The target is the cation efflux system protein CusF from an unclassified Variovorax, possibly a single domain of it.

Target sequence: MAEGKVESVEPDSITISHGPVPSLKWPSMTMGFSKPDANAFAEVKPGDTVRFEFKEGGPMGYELLTVQRVQPGAKQ

Starting nanobody, numbered sequentially: EVQLVESGGGLVEAGGSLRLSCVASGLTGPIAVVAWFRQVPGQEREFVSHIIVPRGRRYYADSVKGRFTISRDNAKNAMYLQMNELKPDDTAVYYCAAKIIQRIGPGEYRMEDFWGQGTQVTVSS

All structures and binding outcomes described here are computed predictions rather than measurements.

## Trial 1: positions 54, 101 and 110

The binder receives P to D at position 54 in CDR2, and I to M at position 101 and R to V at position 110 in CDR3. P54 rests on target L24, I101 lies against target W26, P27 and M29, and R110 grazes target M29 and T30.

This design is predicted to bind better and becomes the running best. M101 keeps P27 and M29, V110 remains peripheral, and D54 sits near the like charge of target E56. Binder I52, R55 and D113 gain contacts, while binder K99 loses a hydrogen bond. The improvement cannot be assigned to any one substitution.

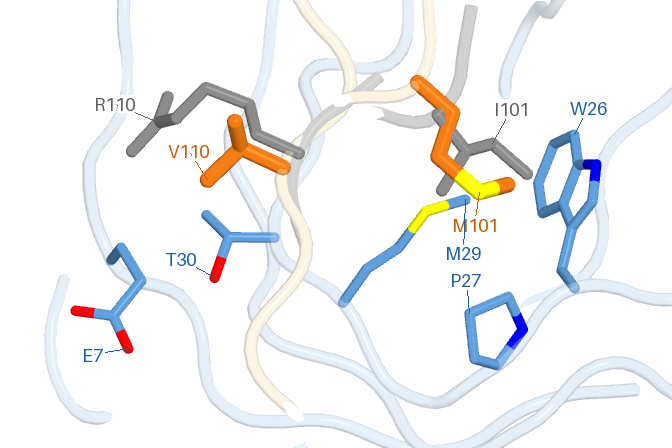
I to M at position 101 and R to V at position 110 near target W26, P27, M29 and T30, with old side chains gray, new ones orange and target residues blue. Dashes in these pictures mark polar contacts in a single prediction; some don't hold up in repeat predictions, and the text doesn't count them.

## Trial 2: positions 52, 98 and 101

The substitutions are I to L at position 52 in CDR2, A to S at position 98 and M to L at position 101. I52 contacts target E56 and G61, A98 only brushes target M60, and M101 meets target P27 and M29.

Predicted binding is essentially unchanged, so the running best stays. L52 additionally reaches Y62, S98 remains marginal and L101 loses M29. Small gains and losses may cancel.

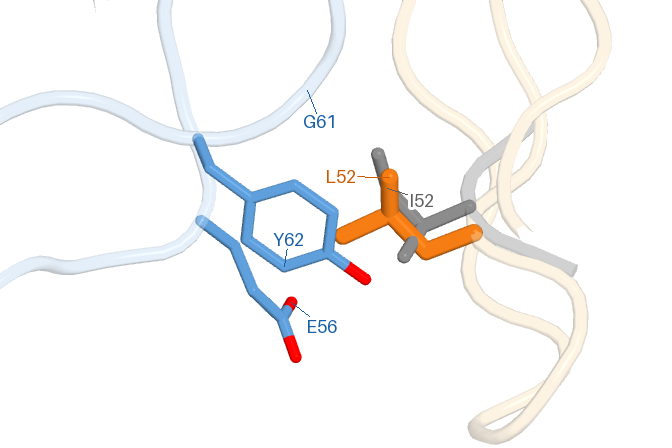
I to L at position 52, with target E56, G61 and Y62.

## Trial 3: position 52

The only substitution is I to R at position 52, where the binder's isoleucine lies against target E56 and G61.

The modelled interaction gets stronger, and R52 is carried forward. It forms a salt bridge with E56, hydrogen-bonds to the backbone of target G58 and G61, and contacts target M60, although binder R55 gives up its own bridge to E56. Arginine probably suits this glycine-rich loop because it can serve both the acid and the exposed backbone carbonyls.

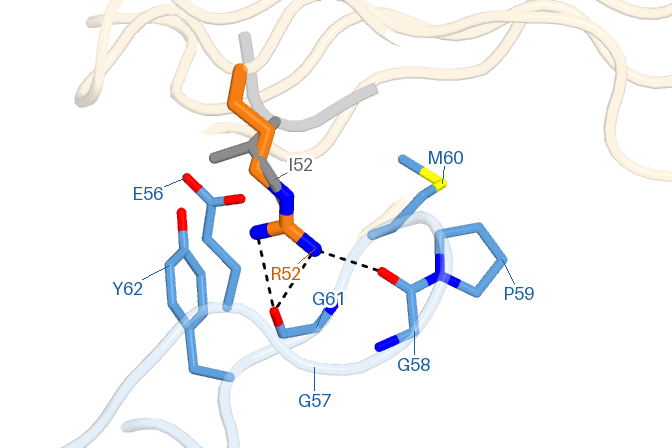
I to R at position 52, beside the target stretch from E56 to Y62.

## Trial 4: positions 52 and 97

R to Y at position 52 is paired with A to P at position 97 in CDR3. R52 holds target E56 and the backbone of G58 and G61, while A97 sits against target M60.

The result is a poorer predicted binder and is set aside. Y52 packs broadly and hydrogen-bonds to the backbone of target G57 and G61, but cannot form the salt bridge. P97 still touches M60. Either the missing charge or proline's constraint on the backbone could be responsible.

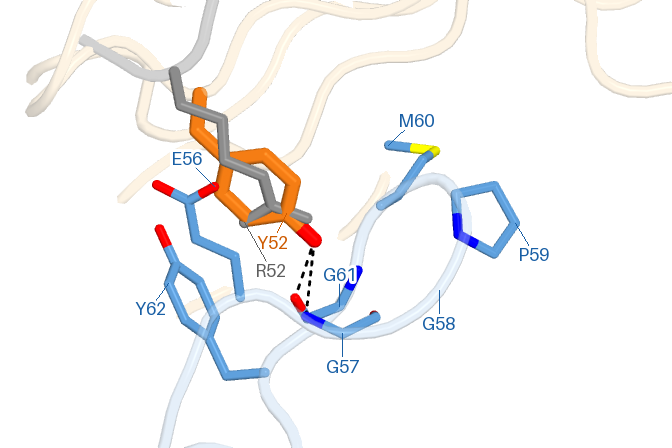
R to Y at position 52, with target residues E56 to Y62.

## Trial 5: positions 35, 59 and 107

This trial combines A to G at position 35 in CDR1, Y to E at position 59 in CDR2 and G to D at position 107 in CDR3. A35 contacts target M60, while Y59 and G107 merely skim target E56 and S28, respectively.

The design is about as likely to bind, by the model, and is not adopted. G35 and D107 make no lasting contact, and E59 brings a like charge near E56. Binder R55 regains its salt bridge to E56, which may offset these changes.

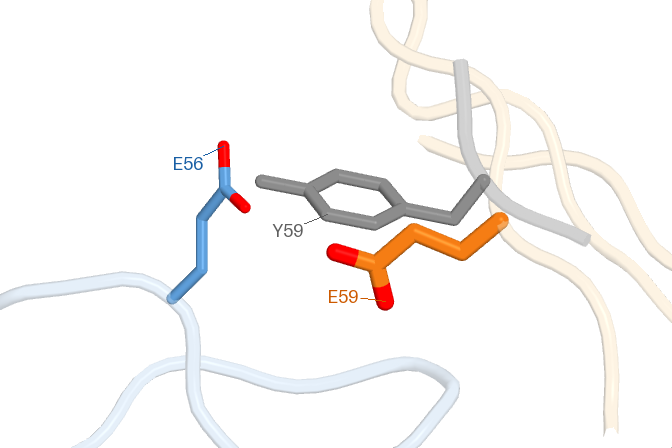
Y to E at position 59, with target E56.

## Trial 6: position 50

H to N at position 50 alters a CDR2 residue that packs against target P59 and hydrogen-bonds to its backbone.

The variant is predicted to bind more tightly and becomes the running best. N50 keeps the hydrogen bond without the packing, and binder Y59 settles against target E56. A smaller polar side chain may fit more comfortably beside the loop, though the contacts do not clearly explain the gain.

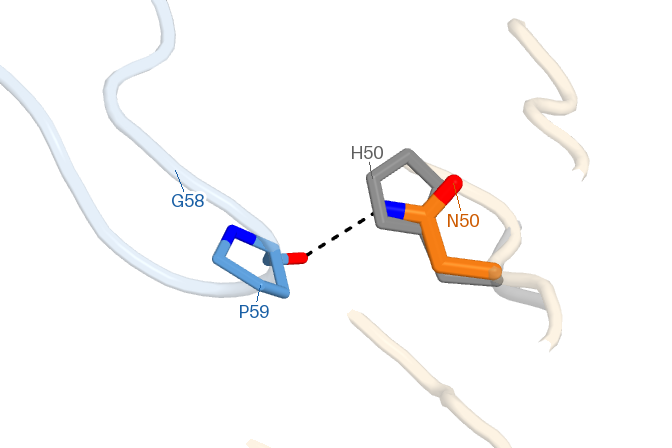
H to N at position 50, with target G58 and P59.

## Trial 7: positions 107 and 109

G to D at position 107 accompanies Y to H at position 109 in CDR3. G107 is at the fringe of target S28. Y109 lies on target P27 and M29 and pairs its backbone with that of target T30.

The prediction hardly moves, and neither substitution is kept. D107 stays at the fringe and H109 reproduces the tyrosine's contacts. Backbone pairing does not require a particular side chain, which may explain the tolerance.

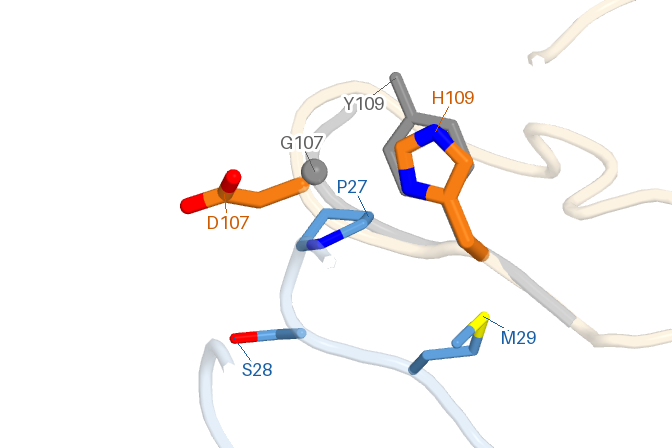
Y to H at position 109 and G to D at position 107, with target P27, S28 and M29.

## Trial 8: positions 59, 98 and 111

The binder takes Y to I at position 59, A to L at position 98 and M to L at position 111 in CDR3. Y59 now hydrogen-bonds to target E56, and A98 brushes target M60. M111 nestles against target W26, M29 and M31, with a backbone hydrogen bond to T30.

The modelled interaction gets weaker, so the running best stands. I59 loses E56, L98 adds little, and L111 trades W26 for target Y62. The lost hydrogen bond and the lost tryptophan contact are both plausible causes.

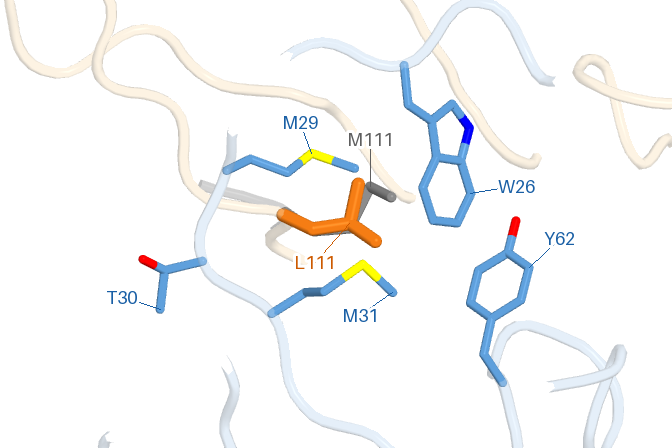
M to L at position 111, with target W26, M29, T30, M31 and Y62.

## Trial 9: positions 55 and 58

CDR2 receives R to Y at position 55 and R to I at position 58. R55 touches target L24, whereas R58 has no persistent partner on the target.

This is a far better predicted binder, and both substitutions are carried forward. Y55 spans target L24, E56 and Y62, while I58 stays out of contact. Binder D54 is no longer close to the charge of E56 and hydrogen-bonds to target W26 and Y62. The aromatic ring plausibly fills this patch and helps seat D54, although an indirect contribution from I58 cannot be excluded.

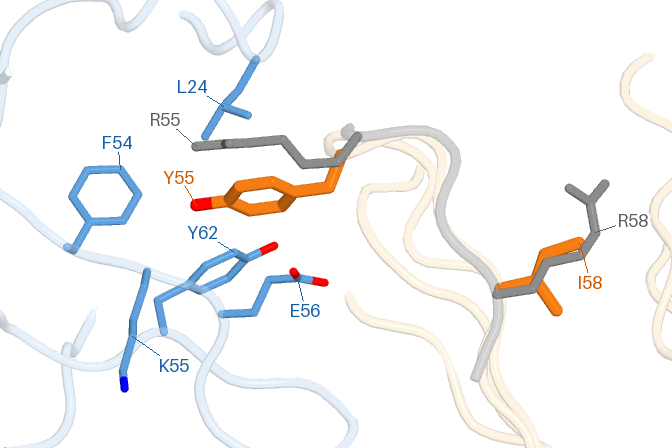
R to Y at position 55 and R to I at position 58, with target L24, E56 and Y62.

## Trial 10: position 54

D to E at position 54 lengthens an acidic side chain that packs against target L24, W26 and Y62 and hydrogen-bonds to both aromatic residues.

The variant is predicted to bind worse and is dropped. E54 keeps L24 and Y62 but loses W26, and binder Y55 loses its contact with Y62. Since the charge is unchanged, the extra methylene probably misplaces the carboxylate.

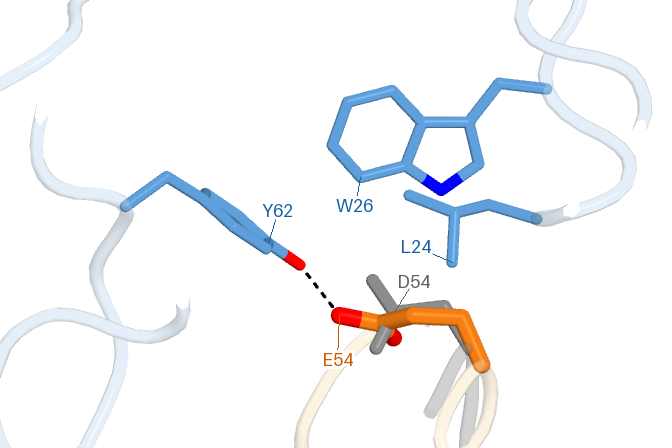
D to E at position 54, with target L24, W26 and Y62.

## Trial 11: positions 52, 54 and 59

The substitutions are R to H at position 52, D to L at position 54 and Y to K at position 59. R52 and Y59 both engage target E56, R52 also holds the loop backbone, and D54 bonds to target W26 and Y62.

The design is much less likely to bind, by the model, and is discarded. H52 contacts E56 and Y62 without a salt bridge or hydrogen bonds, L54 retains only target L24, and K59 scarcely reaches E56. The combined loss of polar interactions is the likely cause.

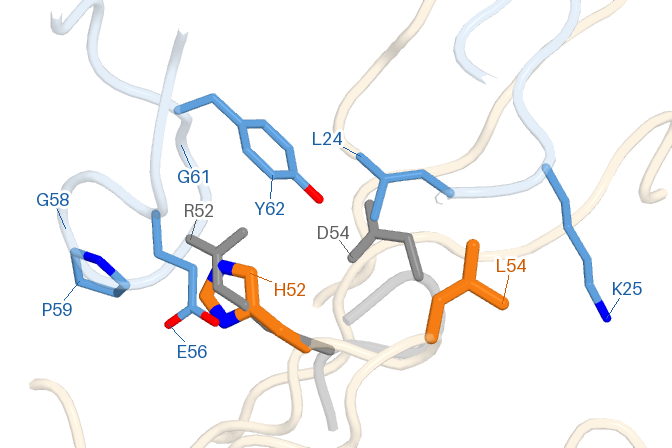
R to H at position 52 and D to L at position 54, with target L24, E56, G61 and Y62.

## Trial 12: position 52

R to W at position 52 replaces the arginine that pairs with target E56 and bonds to the backbone of target G58 and G61.

Predicted binding becomes far weaker, and R52 is retained. W52 spreads over target E56 and P59 through Y62 but makes none of those polar bonds. Broader packing apparently cannot substitute for arginine's charge and hydrogen bonding.

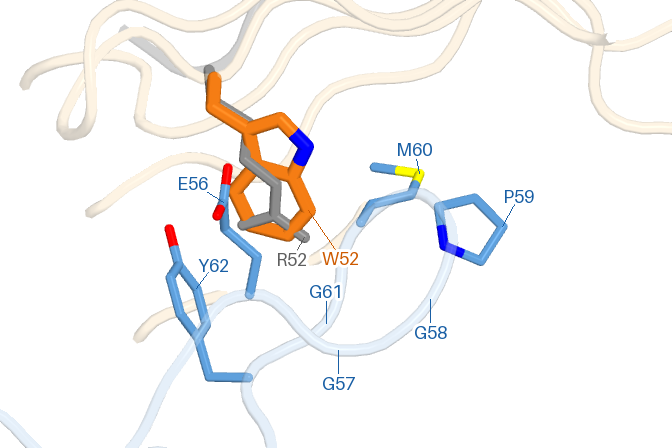
R to W at position 52, with target residues E56 to Y62.

## Trial 13: positions 50 and 55

N to R at position 50 comes with Y to L at position 55. N50 bonds to the backbone of target P59, and Y55 covers target L24, E56 and Y62.

The outcome is a much poorer predicted binder, leaving the running best in place. R50 keeps the backbone bond and adds a salt bridge to E56. However, L55 misses Y62, as do binder D54 and M111. Loss of packing around Y62 may outweigh the new bridge, or R50 may crowd the loop.

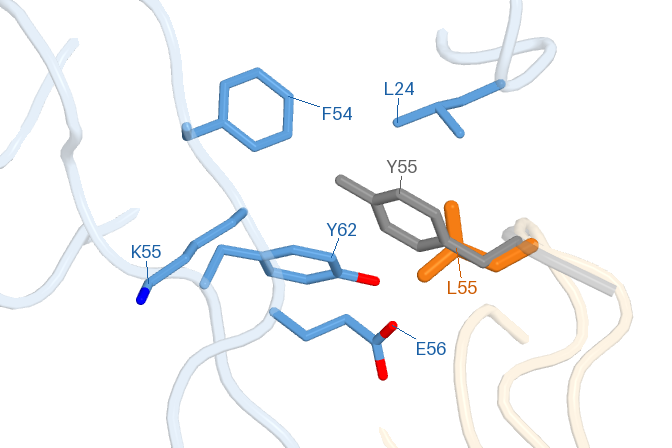
Y to L at position 55, with target L24, E56 and Y62.

## Trial 14: position 111

M to V at position 111 shortens a side chain that now contacts target W26, M29, M31 and Y62.

The modelled interaction gets much weaker, and M111 stays. V111 preserves the backbone bond to target T30 and the contacts with both methionines, but reaches neither aromatic residue. Methionine's long, flexible chain seems necessary to fill this site, and leucine in trial 8 also missed W26.

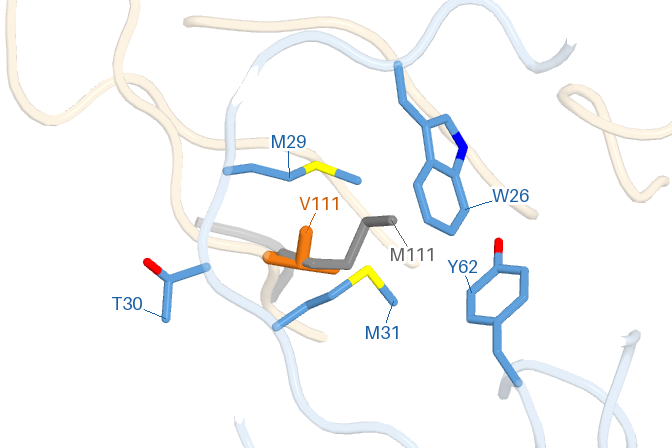
M to V at position 111, with target W26, M29, T30, M31 and Y62.

## Trial 15: positions 52, 54 and 110

This trial makes R to I at position 52, D to R at position 54 and V to R at position 110. R52 grips target E56 and the adjoining loop, D54 bonds to target W26 and Y62, and V110 lightly touches target M29 and T30.

The design is predicted to bind far more weakly and is not kept. I52 offers only packing. R54 bonds to the backbone of target L24 but leaves the aromatic residues and approaches positively charged target K25. R110 gains a salt bridge to target E7, apparently too little to compensate.

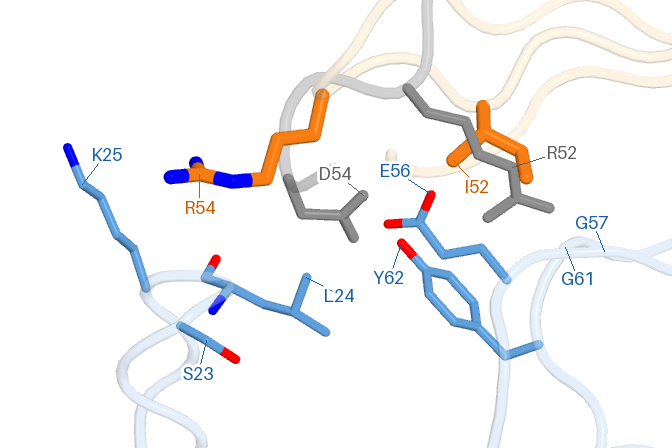
R to I at position 52 and D to R at position 54, with target L24, K25, E56, G61 and Y62.

## Trial 16: positions 33, 59 and 97

V to I at position 33 in CDR1 joins Y to K at position 59 and A to H at position 97. V33 and A97 both contact target M60, and Y59 hydrogen-bonds to target E56.

The variant is less likely to bind, by the model, and is set aside. I33 adds target Y62 and H97 keeps M60, but K59 loses the target and binder R52 loses M60. Crowding around M60 or the missing tyrosine bond could account for the decline.

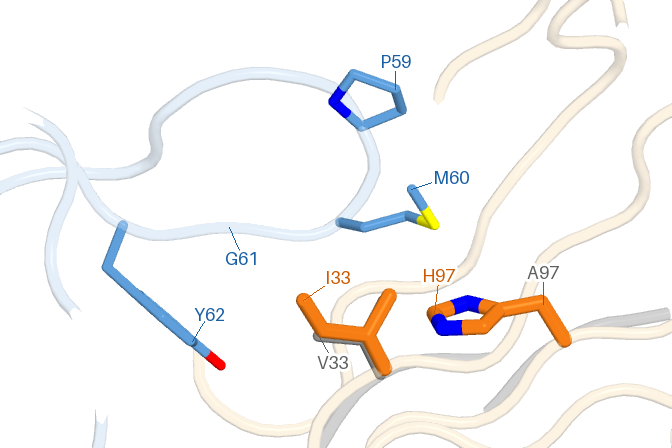
V to I at position 33 and A to H at position 97, with target P59, M60, G61 and Y62.

## What the predictions favor

The best design overall comes from trial 9 and is predicted to bind far better than the start, with a confidently modelled interface. It carries the substitutions to N50, R52, D54, Y55, I58, M101 and V110.

Final sequence: EVQLVESGGGLVEAGGSLRLSCVASGLTGPIAVVAWFRQVPGQEREFVSNIRVDYGRIYYADSVKGRFTISRDNAKNAMYLQMNELKPDDTAVYYCAAKIMQRIGPGEYVMEDFWGQGTQVTVSS

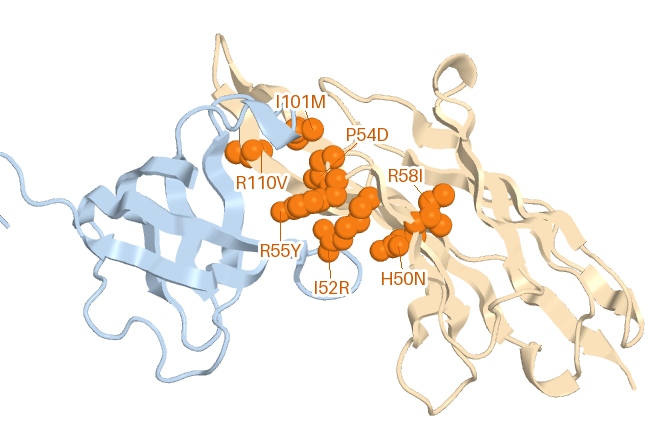
The final complex, with the target pale blue, the binder pale orange and side chains that differ from the start as orange spheres.

Along the target's E56 to G61 loop, the predictions favor precise polar partners: arginine at binder position 52 for the acid and backbone, and a compact asparagine at position 50. Binder R57 and Y59 also engage E56. Target P59 and M60 sit against binder F37 and F47, with V33, A35, A97 and K99 completing the surroundings of M60.

At target L24, W26 and Y62, the predictions favor a short aspartate at binder position 54 and, less certainly, tyrosine at position 55. Methionine at position 111 best fills the site formed by target W26, M29, M31 and Y62, supported by binder M101. Binder positions 109 and 111 pair with the backbone of target T30, and position 109 accepts either tyrosine or histidine.

The predictions argue against trading R52 for aromatic bulk, lengthening D54 or shortening M111. In these trials, a salt bridge added elsewhere does not rescue predicted binding once the central contacts are lost.